The target was a DUF2383 domain-containing protein from Cellvibrio, or possibly one domain of it. Its site was largely helical, with a hydrophobic stretch adjoining charged residues and loops. The binder was a 92-residue minibinder. All structures and binding outcomes described here were computed rather than measured.

Target sequence: MFHLLSDSEVALNELLVACRESIDHYEDAINLSENPVITDSFRKIAAARKPFINKLEEEIRQLGDLPSVPDPDKETSEMIMHHVGAAFTPDYTHELLAQRIEAEENIKYIIAQAHTTQPSETCVNLLNELHAHVEQTIKLFVAATKEIN

Starting binder: DYDLYEDIIRLYKIFFDGFVILDEQFVERYKKIADDDDLSDDEREEKIEQLIESYLKGVPNLLDLMEKHEEKREENFDEYLLYKLYRRRRRR

Predicted starting complex, target first:
């Protein structure tokens, strides 16, 4: 009567949603920092992550599932709270970097969970490429946080 | 479409709550500055002036965000609706 979602379908869709949310947050975060080195990094990371969205969507469709989208109410509420925080914080860049590092660590965790579902070889290669991209992003932001104090 | 209209109204309600939070943060910070006995009168006045300036920037920034998200919801509405219908069917 119903089709139950496989562990891979659930894990890959959770990963897709987290990646879509991260791109949306990076594009919004450009407006919340006056540090051009940091905003340029946000722009570049968002652009580099977009091809992964298409690849994840294709893997999900091959499993027979429909690609998911972020909850727009939750995402909008999160961005409102960042804008409220930025209004009363003279230099919000440090807060943005801390928030993005935490979000990237969460994506790393989701990638690890997707690996446990024993996905196809093509999907494993995609997960490894995304992991490397996320790791490089975390290293960049940790270094940037130390540099701005 | 009526469903899109309801989705946009829901967005406006979320932003209304956001403006309430902005106002509450302003009032809370104002009270902390006003009640801070360690500040001179001049220091207190300066901090209140800075707080007012911050608030006045926050309002148009939230309005800009609201406009961008209204456009985004209109562009993405069909995909969002399909996802909600699909997940209802497969939920168990």
């Amino acid at each position: 009567m119903f089709h139950l979602l496989s562990d891979s379908e659930v894990a890959l869709n959770e990963l897709l949603v987290a990646c879509r949310e991260s791109i949306d947050h990076y594009e919004d975060a450009i407006n919340l920092s006056e540090n051009p080195v940091i905003t340029d990094s946000f722009r570049k990371i968002a652009a580099a992550r977009k091809p992964f969205i298409n690849k994840l969507e294709e893997e999900i469709r091959q499993l027979g599932d429909l690609p998911s989208v972020p909850d727009p109410d939750k995402e909008t509420s999160e961005m409102i709270m960042h804008h409220v925080g930025a209004a009363f914080t003279p230099d919000y860049t440090h807060e943005l970097l801390a928030q993005r590092i935490e979000a990237e660590e969460n994506i790393k965790y989701i990638i690890a969970q997707a690996h446990t579902t024993q996905p196809s070889e093509t999907c494993v290669n995609l997960l490894n490429e995304l992991h490397a991209h996320v790791e490089q992003t975390i290293k960049l932001f940790v270094a940037a946080t130390k540099e701005i104090n | 479409d009526y469903d899109l209209y309801e989705d946009i109204i829901r967005l406006y309600k979320i932003f209304f709550d956001g403006f309430v939070i902005l106002d509450e943060q302003f009032v809370e910070r104002y009270k902390k500055i006003a009640d801070d006995d360690d500040l001179s009168d001049d220091e207190r006045e300066e901090k209140i002036e800075q707080l007012i300036e911050s608030y006045l920037k926050g309002v148009p920034n939230l309005l800009d965000l609201m406009e961008k998200h209204e456009e985004k919801r209109e562009e993405n509405f069909d995909e969002y609706l399909l996802y909600k219908l699909y997940r209802r069917r497969r939920r168990r």

Below, three-letter names denote target residues unless marked otherwise, and spelled-out names denote the binder's. Two binder helices lay along the target from Pro72 to Phe88, while the binder's C-terminal end reached Asp65, Leu66 and the target's N-terminus. Each candidate was built on, and compared with, the best design so far, called the incumbent.

Changing serine 54 and glycine 58 to aspartate was predicted to be strongly deleterious. These second-helix residues had rested against Phe88 and grazed Ala87, respectively, and the candidate could not be placed reliably. Carboxylates are costly to strip of water, which probably made them poor neighbours for this nonpolar patch.

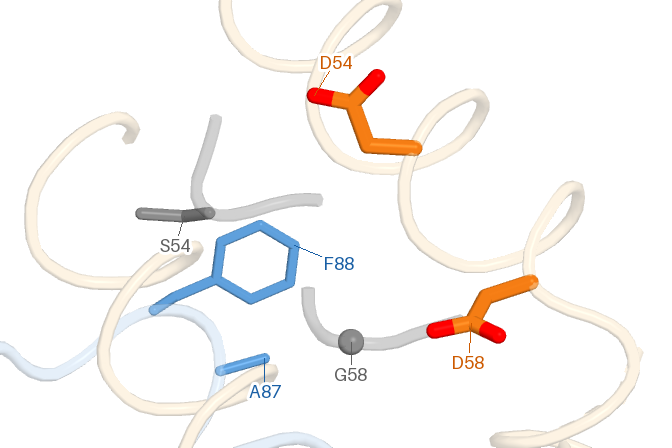
Serine 54 and glycine 58 to aspartate, overlaid on the earlier pose near Ala87 and Phe88, with old side chains gray, new ones orange and target residues blue. The close-ups each come from a single predicted structure, whose polar contacts are dashed; the description keeps to bonds found in a majority of the models.

With arginine 10 to valine and tyrosine 83 to leucine, the modelled interface deteriorated. Valine gave up the arginine's salt bridge to Asp73, and leucine traded contact with Ser68 for Leu66 while keeping Val69. Glutamate 79 also lost its bridge to Arg20. The missing charge pairs may have outweighed new packing on Val84.

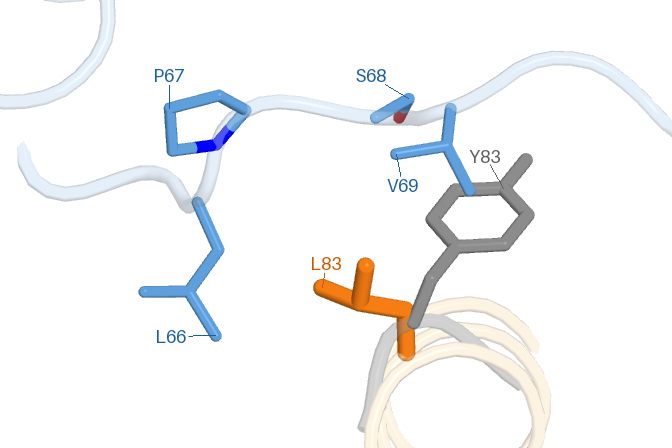
Tyrosine 83 to leucine beside Leu66, Pro67, Ser68 and Val69.

Arginine 29 to lysine, tyrosine 86 to leucine and arginine 92 to lysine were together expected to reduce affinity sharply. The lysines packed against Phe88 and Leu4, respectively. Leucine 86 still met Leu66 but, lacking a hydroxyl, lost the hydrogen bonds to Asp65 and the Gly64 backbone. That was a plausible cause, although the bridge to Arg20 disappeared here too.

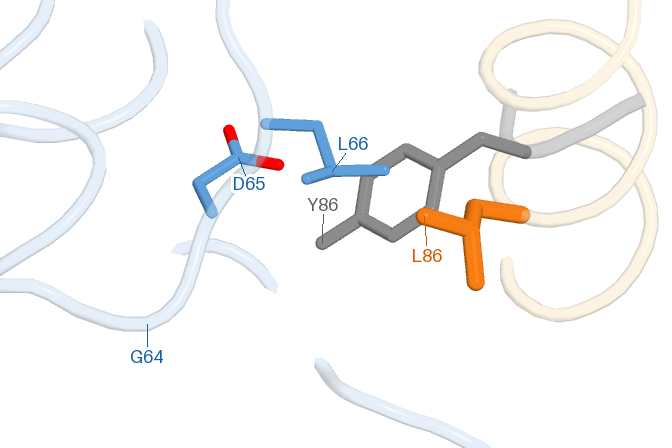
Tyrosine 86 to leucine beside Gly64, Asp65 and Leu66.

Replacing both isoleucine 14 and glutamine 25 with leucine, in the first helix, was predicted to be beneficial. Leucine 14 reached Thr76 as well as Asp73, while leucine 25 offered Phe88 a hydrocarbon surface in place of a polar amide. Arginine 29 switched from packing on Phe88 to hydrogen bonding with its backbone. Either substitution could have improved the fit, and the pair became the incumbent.

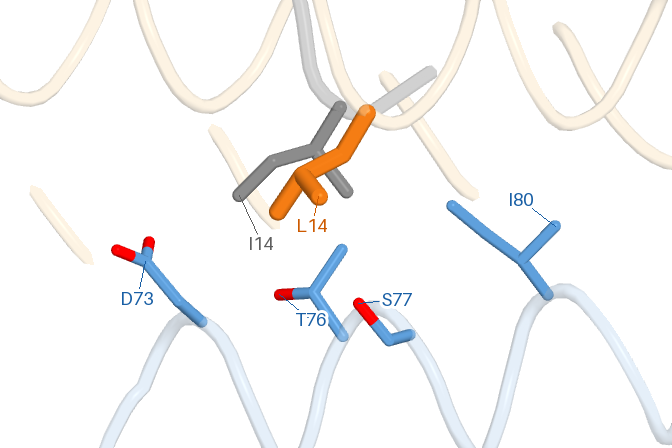
Isoleucine 14 to leucine among Asp73, Thr76, Ser77 and Ile80.

The candidate carrying leucine 62 to tryptophan and arginine 91 to asparagine was predicted to bind far more weakly. No dependable pose emerged. Arginine 91 had lacked a steady partner, whereas leucine 62 had packed against Val84, so crowding by the large indole ring was the likelier explanation.

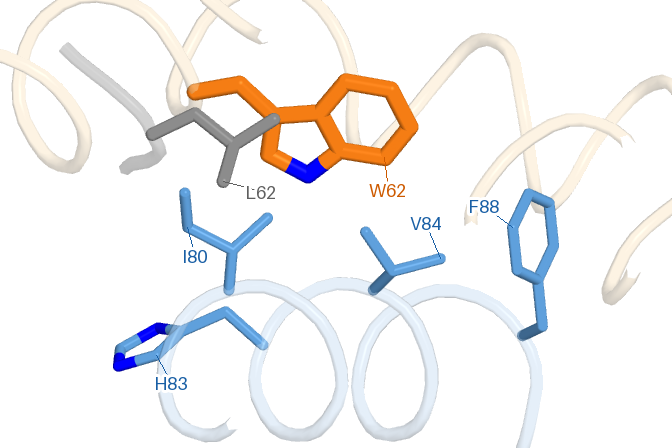
Leucine 62 to tryptophan near Ile80, His83, Val84 and Phe88.

Histidine 69 to tyrosine, lysine 72 to tyrosine and leucine 82 to phenylalanine were predicted to be harmful in combination. Tyrosine 69 kept the packing on Thr76 and Met79 but not the hydrogen bond to Thr76. Tyrosine 72 forfeited the salt bridges to Asp24 and Glu75, and phenylalanine 82 lost a faint contact with Leu66. The rings apparently offered nothing to replace the polar interactions.

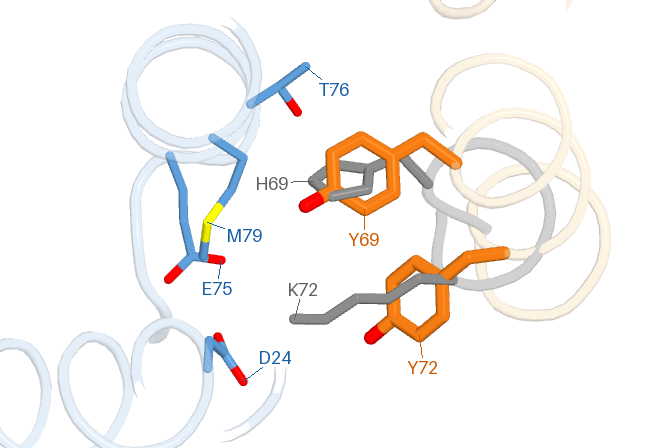
Histidine 69 and lysine 72 to tyrosine near Asp24, Glu75, Thr76 and Met79.

A large fall in affinity was expected from leucine 22 to glutamine, asparagine 61 to aspartate and arginine 89 to lysine. The binder no longer settled into a credible position. Residues 61 and 89 had only brushed His83 and Phe2, but leucine 22 had packed against Val84 and Phe88, where an amide was probably ill suited.

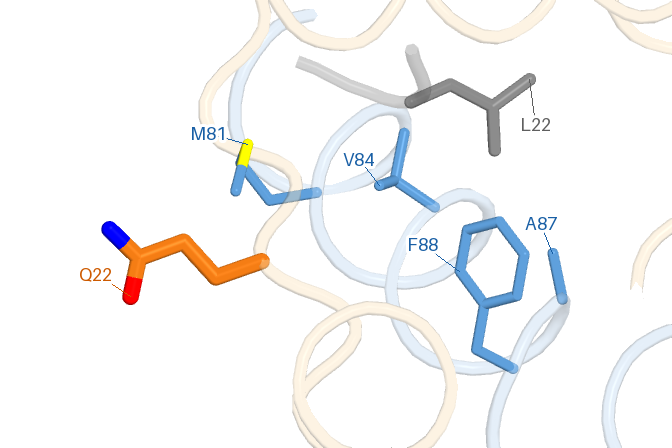
Leucine 22 to glutamine, overlaid on the earlier pose near Met81, Val84, Ala87 and Phe88.

Reverting leucine 14 to isoleucine, along with leucine 22 to histidine and arginine 89 to alanine, was predicted to be highly deleterious. The pose was again uncertain. Isoleucine 14 had been compatible with the starting complex and residue 89 was peripheral, so suspicion again fell on a polar side chain facing Val84 and Phe88.

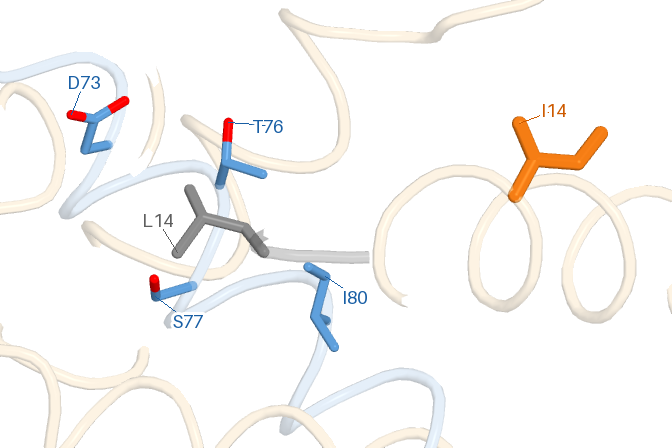
Leucine 14 to isoleucine, overlaid on the earlier pose near Asp73, Thr76, Ser77 and Ile80.

Lysine 68 to arginine, leucine 82 to phenylalanine and arginine 90 to histidine were predicted to be neutral, and the incumbent stayed. Where lysine had grazed Asn31, arginine 68 formed a salt bridge with Asp28. Histidine 90 surrendered bridges to Glu9 and Asp65 and scarcely reached Leu5, while phenylalanine 82 found no partner. Gains and losses may have cancelled, or each may have been small.

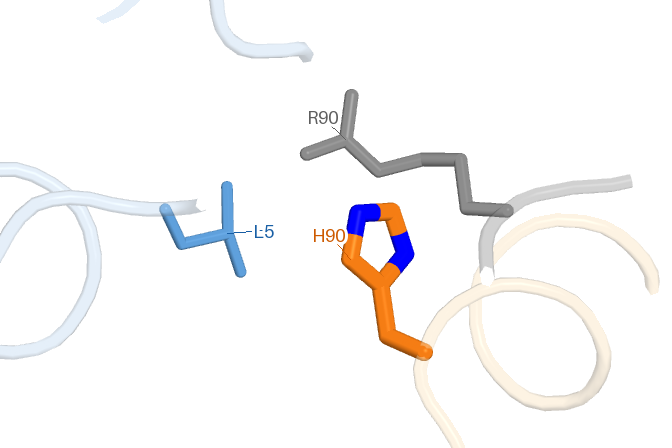
Arginine 90 to histidine beside Leu5, with the old binder overlaid on the new pose.

Affinity was expected to fall with arginine 73 to alanine and tyrosine 83 to serine. The arginine had packed on Pro72, hydrogen bonded to its backbone and to Thr76, and paired with Asp73. The tyrosine had covered Ser68 and Val69. Neither short replacement kept a steady contact and the binder shifted, suggesting that it had lost an anchor.

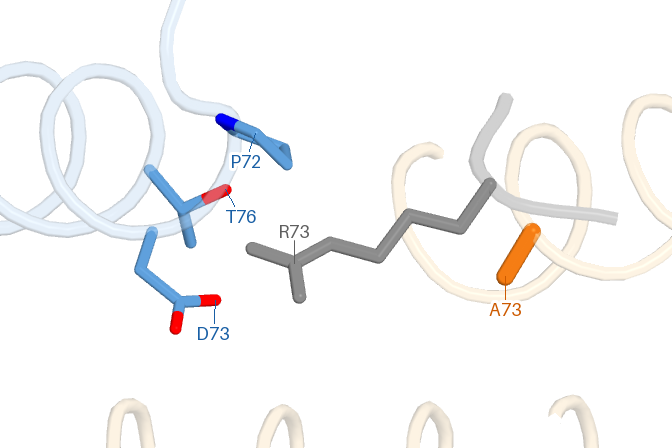
Arginine 73 to alanine near Pro72, Asp73 and Thr76.

Leucine 14 to phenylalanine, arginine 90 to glutamine and arginine 91 to lysine were predicted to be harmless, but did not displace the incumbent. Phenylalanine retained the packing on Asp73 and Thr76, and residue 91 remained unengaged. Glutamine 90 exchanged the bridges to Glu9 and Asp65 for packing and a backbone hydrogen bond at His3. Those terminal charge pairs thus appeared replaceable.

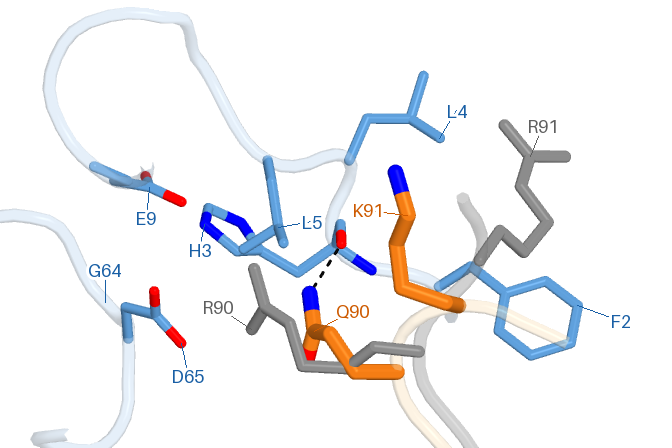
Arginine 90 to glutamine and arginine 91 to lysine near Phe2, His3, Leu5, Glu9 and Asp65.

With serine 54 to glutamine, asparagine 61 to serine and tyrosine 83 to aspartate, the modelled interface improved. Glutamine still packed on Phe88, and serine 61 turned a glancing contact with His83 into a hydrogen bond. Aspartate 83 kept Val69 but left Ser68, while leucine 82 settled against Leu66 and tyrosine 86 bonded to Asp65. Credit could not be divided, but a ring at position 83 was evidently unnecessary in this setting. All three substitutions were carried forward.

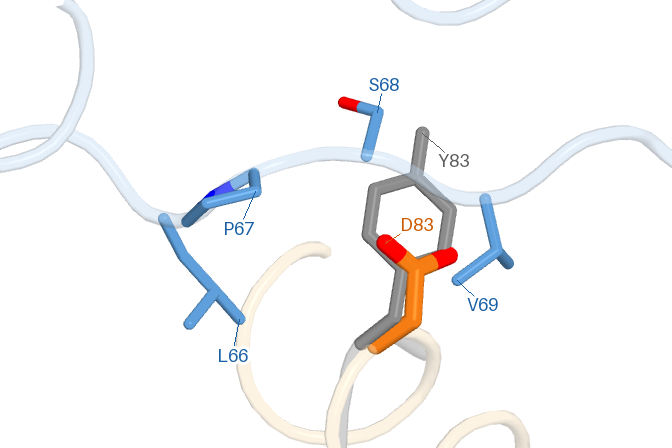
Tyrosine 83 to aspartate beside Leu66, Pro67, Ser68 and Val69.

Glutamine 54 to phenylalanine with arginine 91 to tyrosine was predicted to be neutral and was not retained. Phenylalanine took over the packing on Phe88 and tyrosine reached Phe2, while arginine 90 lost its bridge to Glu9. Extra aromatic surface brought no evident net gain.

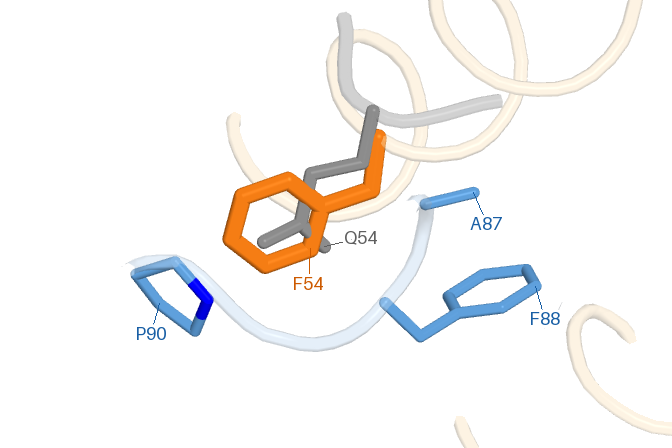
Glutamine 54 to phenylalanine near Ala87, Phe88 and Pro90.

Little change in affinity was expected from arginine 29 to lysine, glutamate 45 to asparagine and lysine 68 to arginine, so the incumbent stood. Lysine 29 packed against Phe88 instead of bonding to its backbone, residue 45 stayed out of contact, and arginine 68 again paired with Asp28. The tolerance of lysine 29 strengthened the case against leucine 86 in the earlier candidate containing both.

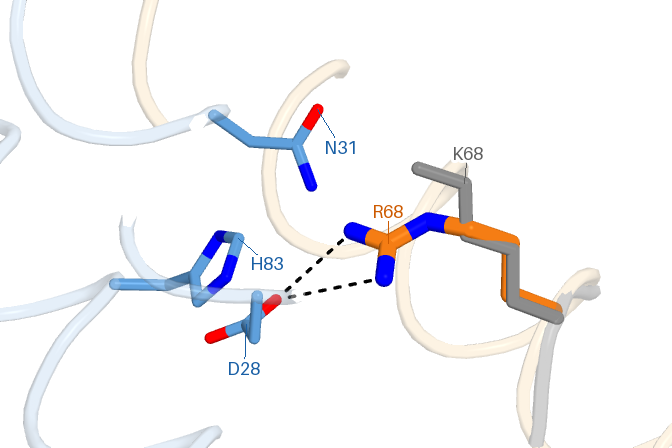
Lysine 68 to arginine near Asp28, Asn31 and His83.

Pairing lysine 68 to arginine with histidine 69 to glutamine left the modelled interface about as good as the incumbent's, which was kept. The Asp28 bridge reappeared. Glutamine lost the histidine's packing on Thr76 and Met79 but preserved the hydrogen bond to Thr76, the converse of tyrosine 69, hinting that the bond mattered more.

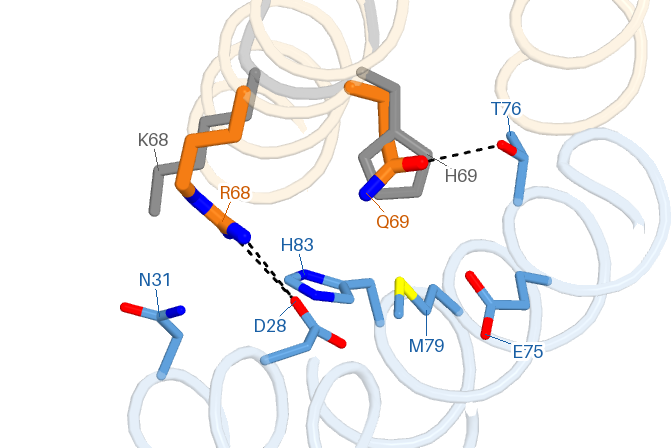
Histidine 69 to glutamine and lysine 68 to arginine near Asp28, Glu75, Thr76 and Met79.

Arginine 10 to alanine, phenylalanine 26 to aspartate and leucine 82 to methionine were predicted to be severely harmful. No reliable complex was obtained. The original residues had paired with Asp73, packed on Phe88 and packed on Leu66, respectively. Since a pose had survived valine 10 and phenylalanine 82, the new charge beside Phe88 was the leading suspect.

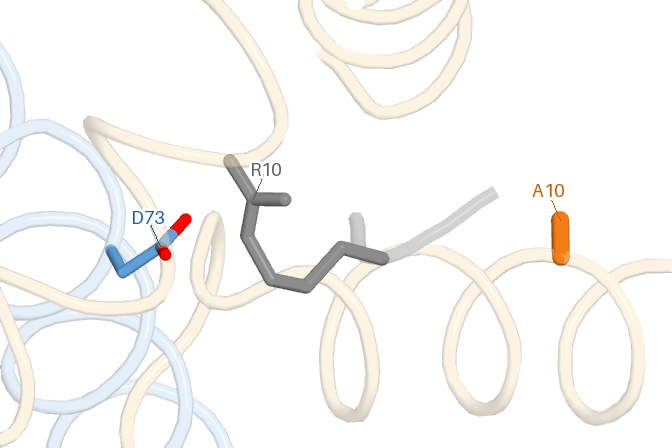
Arginine 10 to alanine, overlaid on the earlier pose beside Asp73.

The best design overall carried leucine 14, leucine 25, glutamine 54, serine 61 and aspartate 83. Its interface was modelled with confidence, and it was predicted to bind far better than the starting design.

Final binder: DYDLYEDIIRLYKLFFDGFVILDELFVERYKKIADDDDLSDDEREEKIEQLIEQYLKGVPSLLDLMEKHEEKREENFDEYLLDKLYRRRRRR

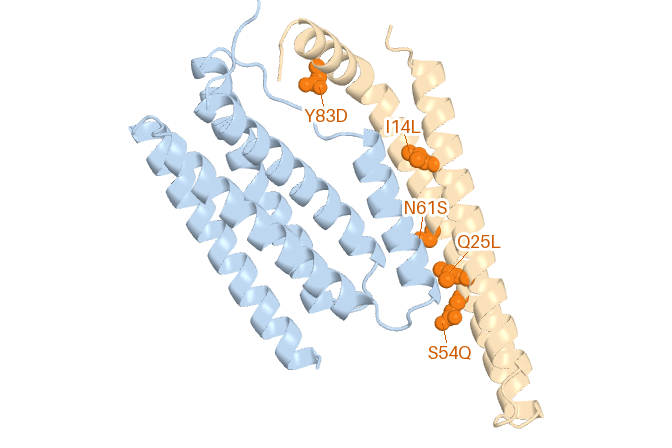
The final complex, with the target pale blue, the binder pale orange and side chains differing from the start shown as orange spheres.

Although substitutions were always tested in groups, the predictions favored a nonpolar cover for Val84 and Phe88, supplied by leucines 22, 25 and 62 and phenylalanine 26. Position 14 accepted leucine or phenylalanine against Asp73 and Thr76, and position 54 accepted glutamine or phenylalanine. Along the polar parts of the site, they favored arginines 10 and 73 at Asp73, lysine 72 at Asp24 and Glu75, and hydrogen-bonding side chains at 61 for His83, at 69 for Thr76 and at 86 for Asp65. Additional contacts from positions 68 and 91 brought no clear predicted benefit. The changes to avoid were aspartate beside Ala87 and Phe88, polar residues at 22, tryptophan at 62, and removal of the charge pairs around Asp73 and Glu75.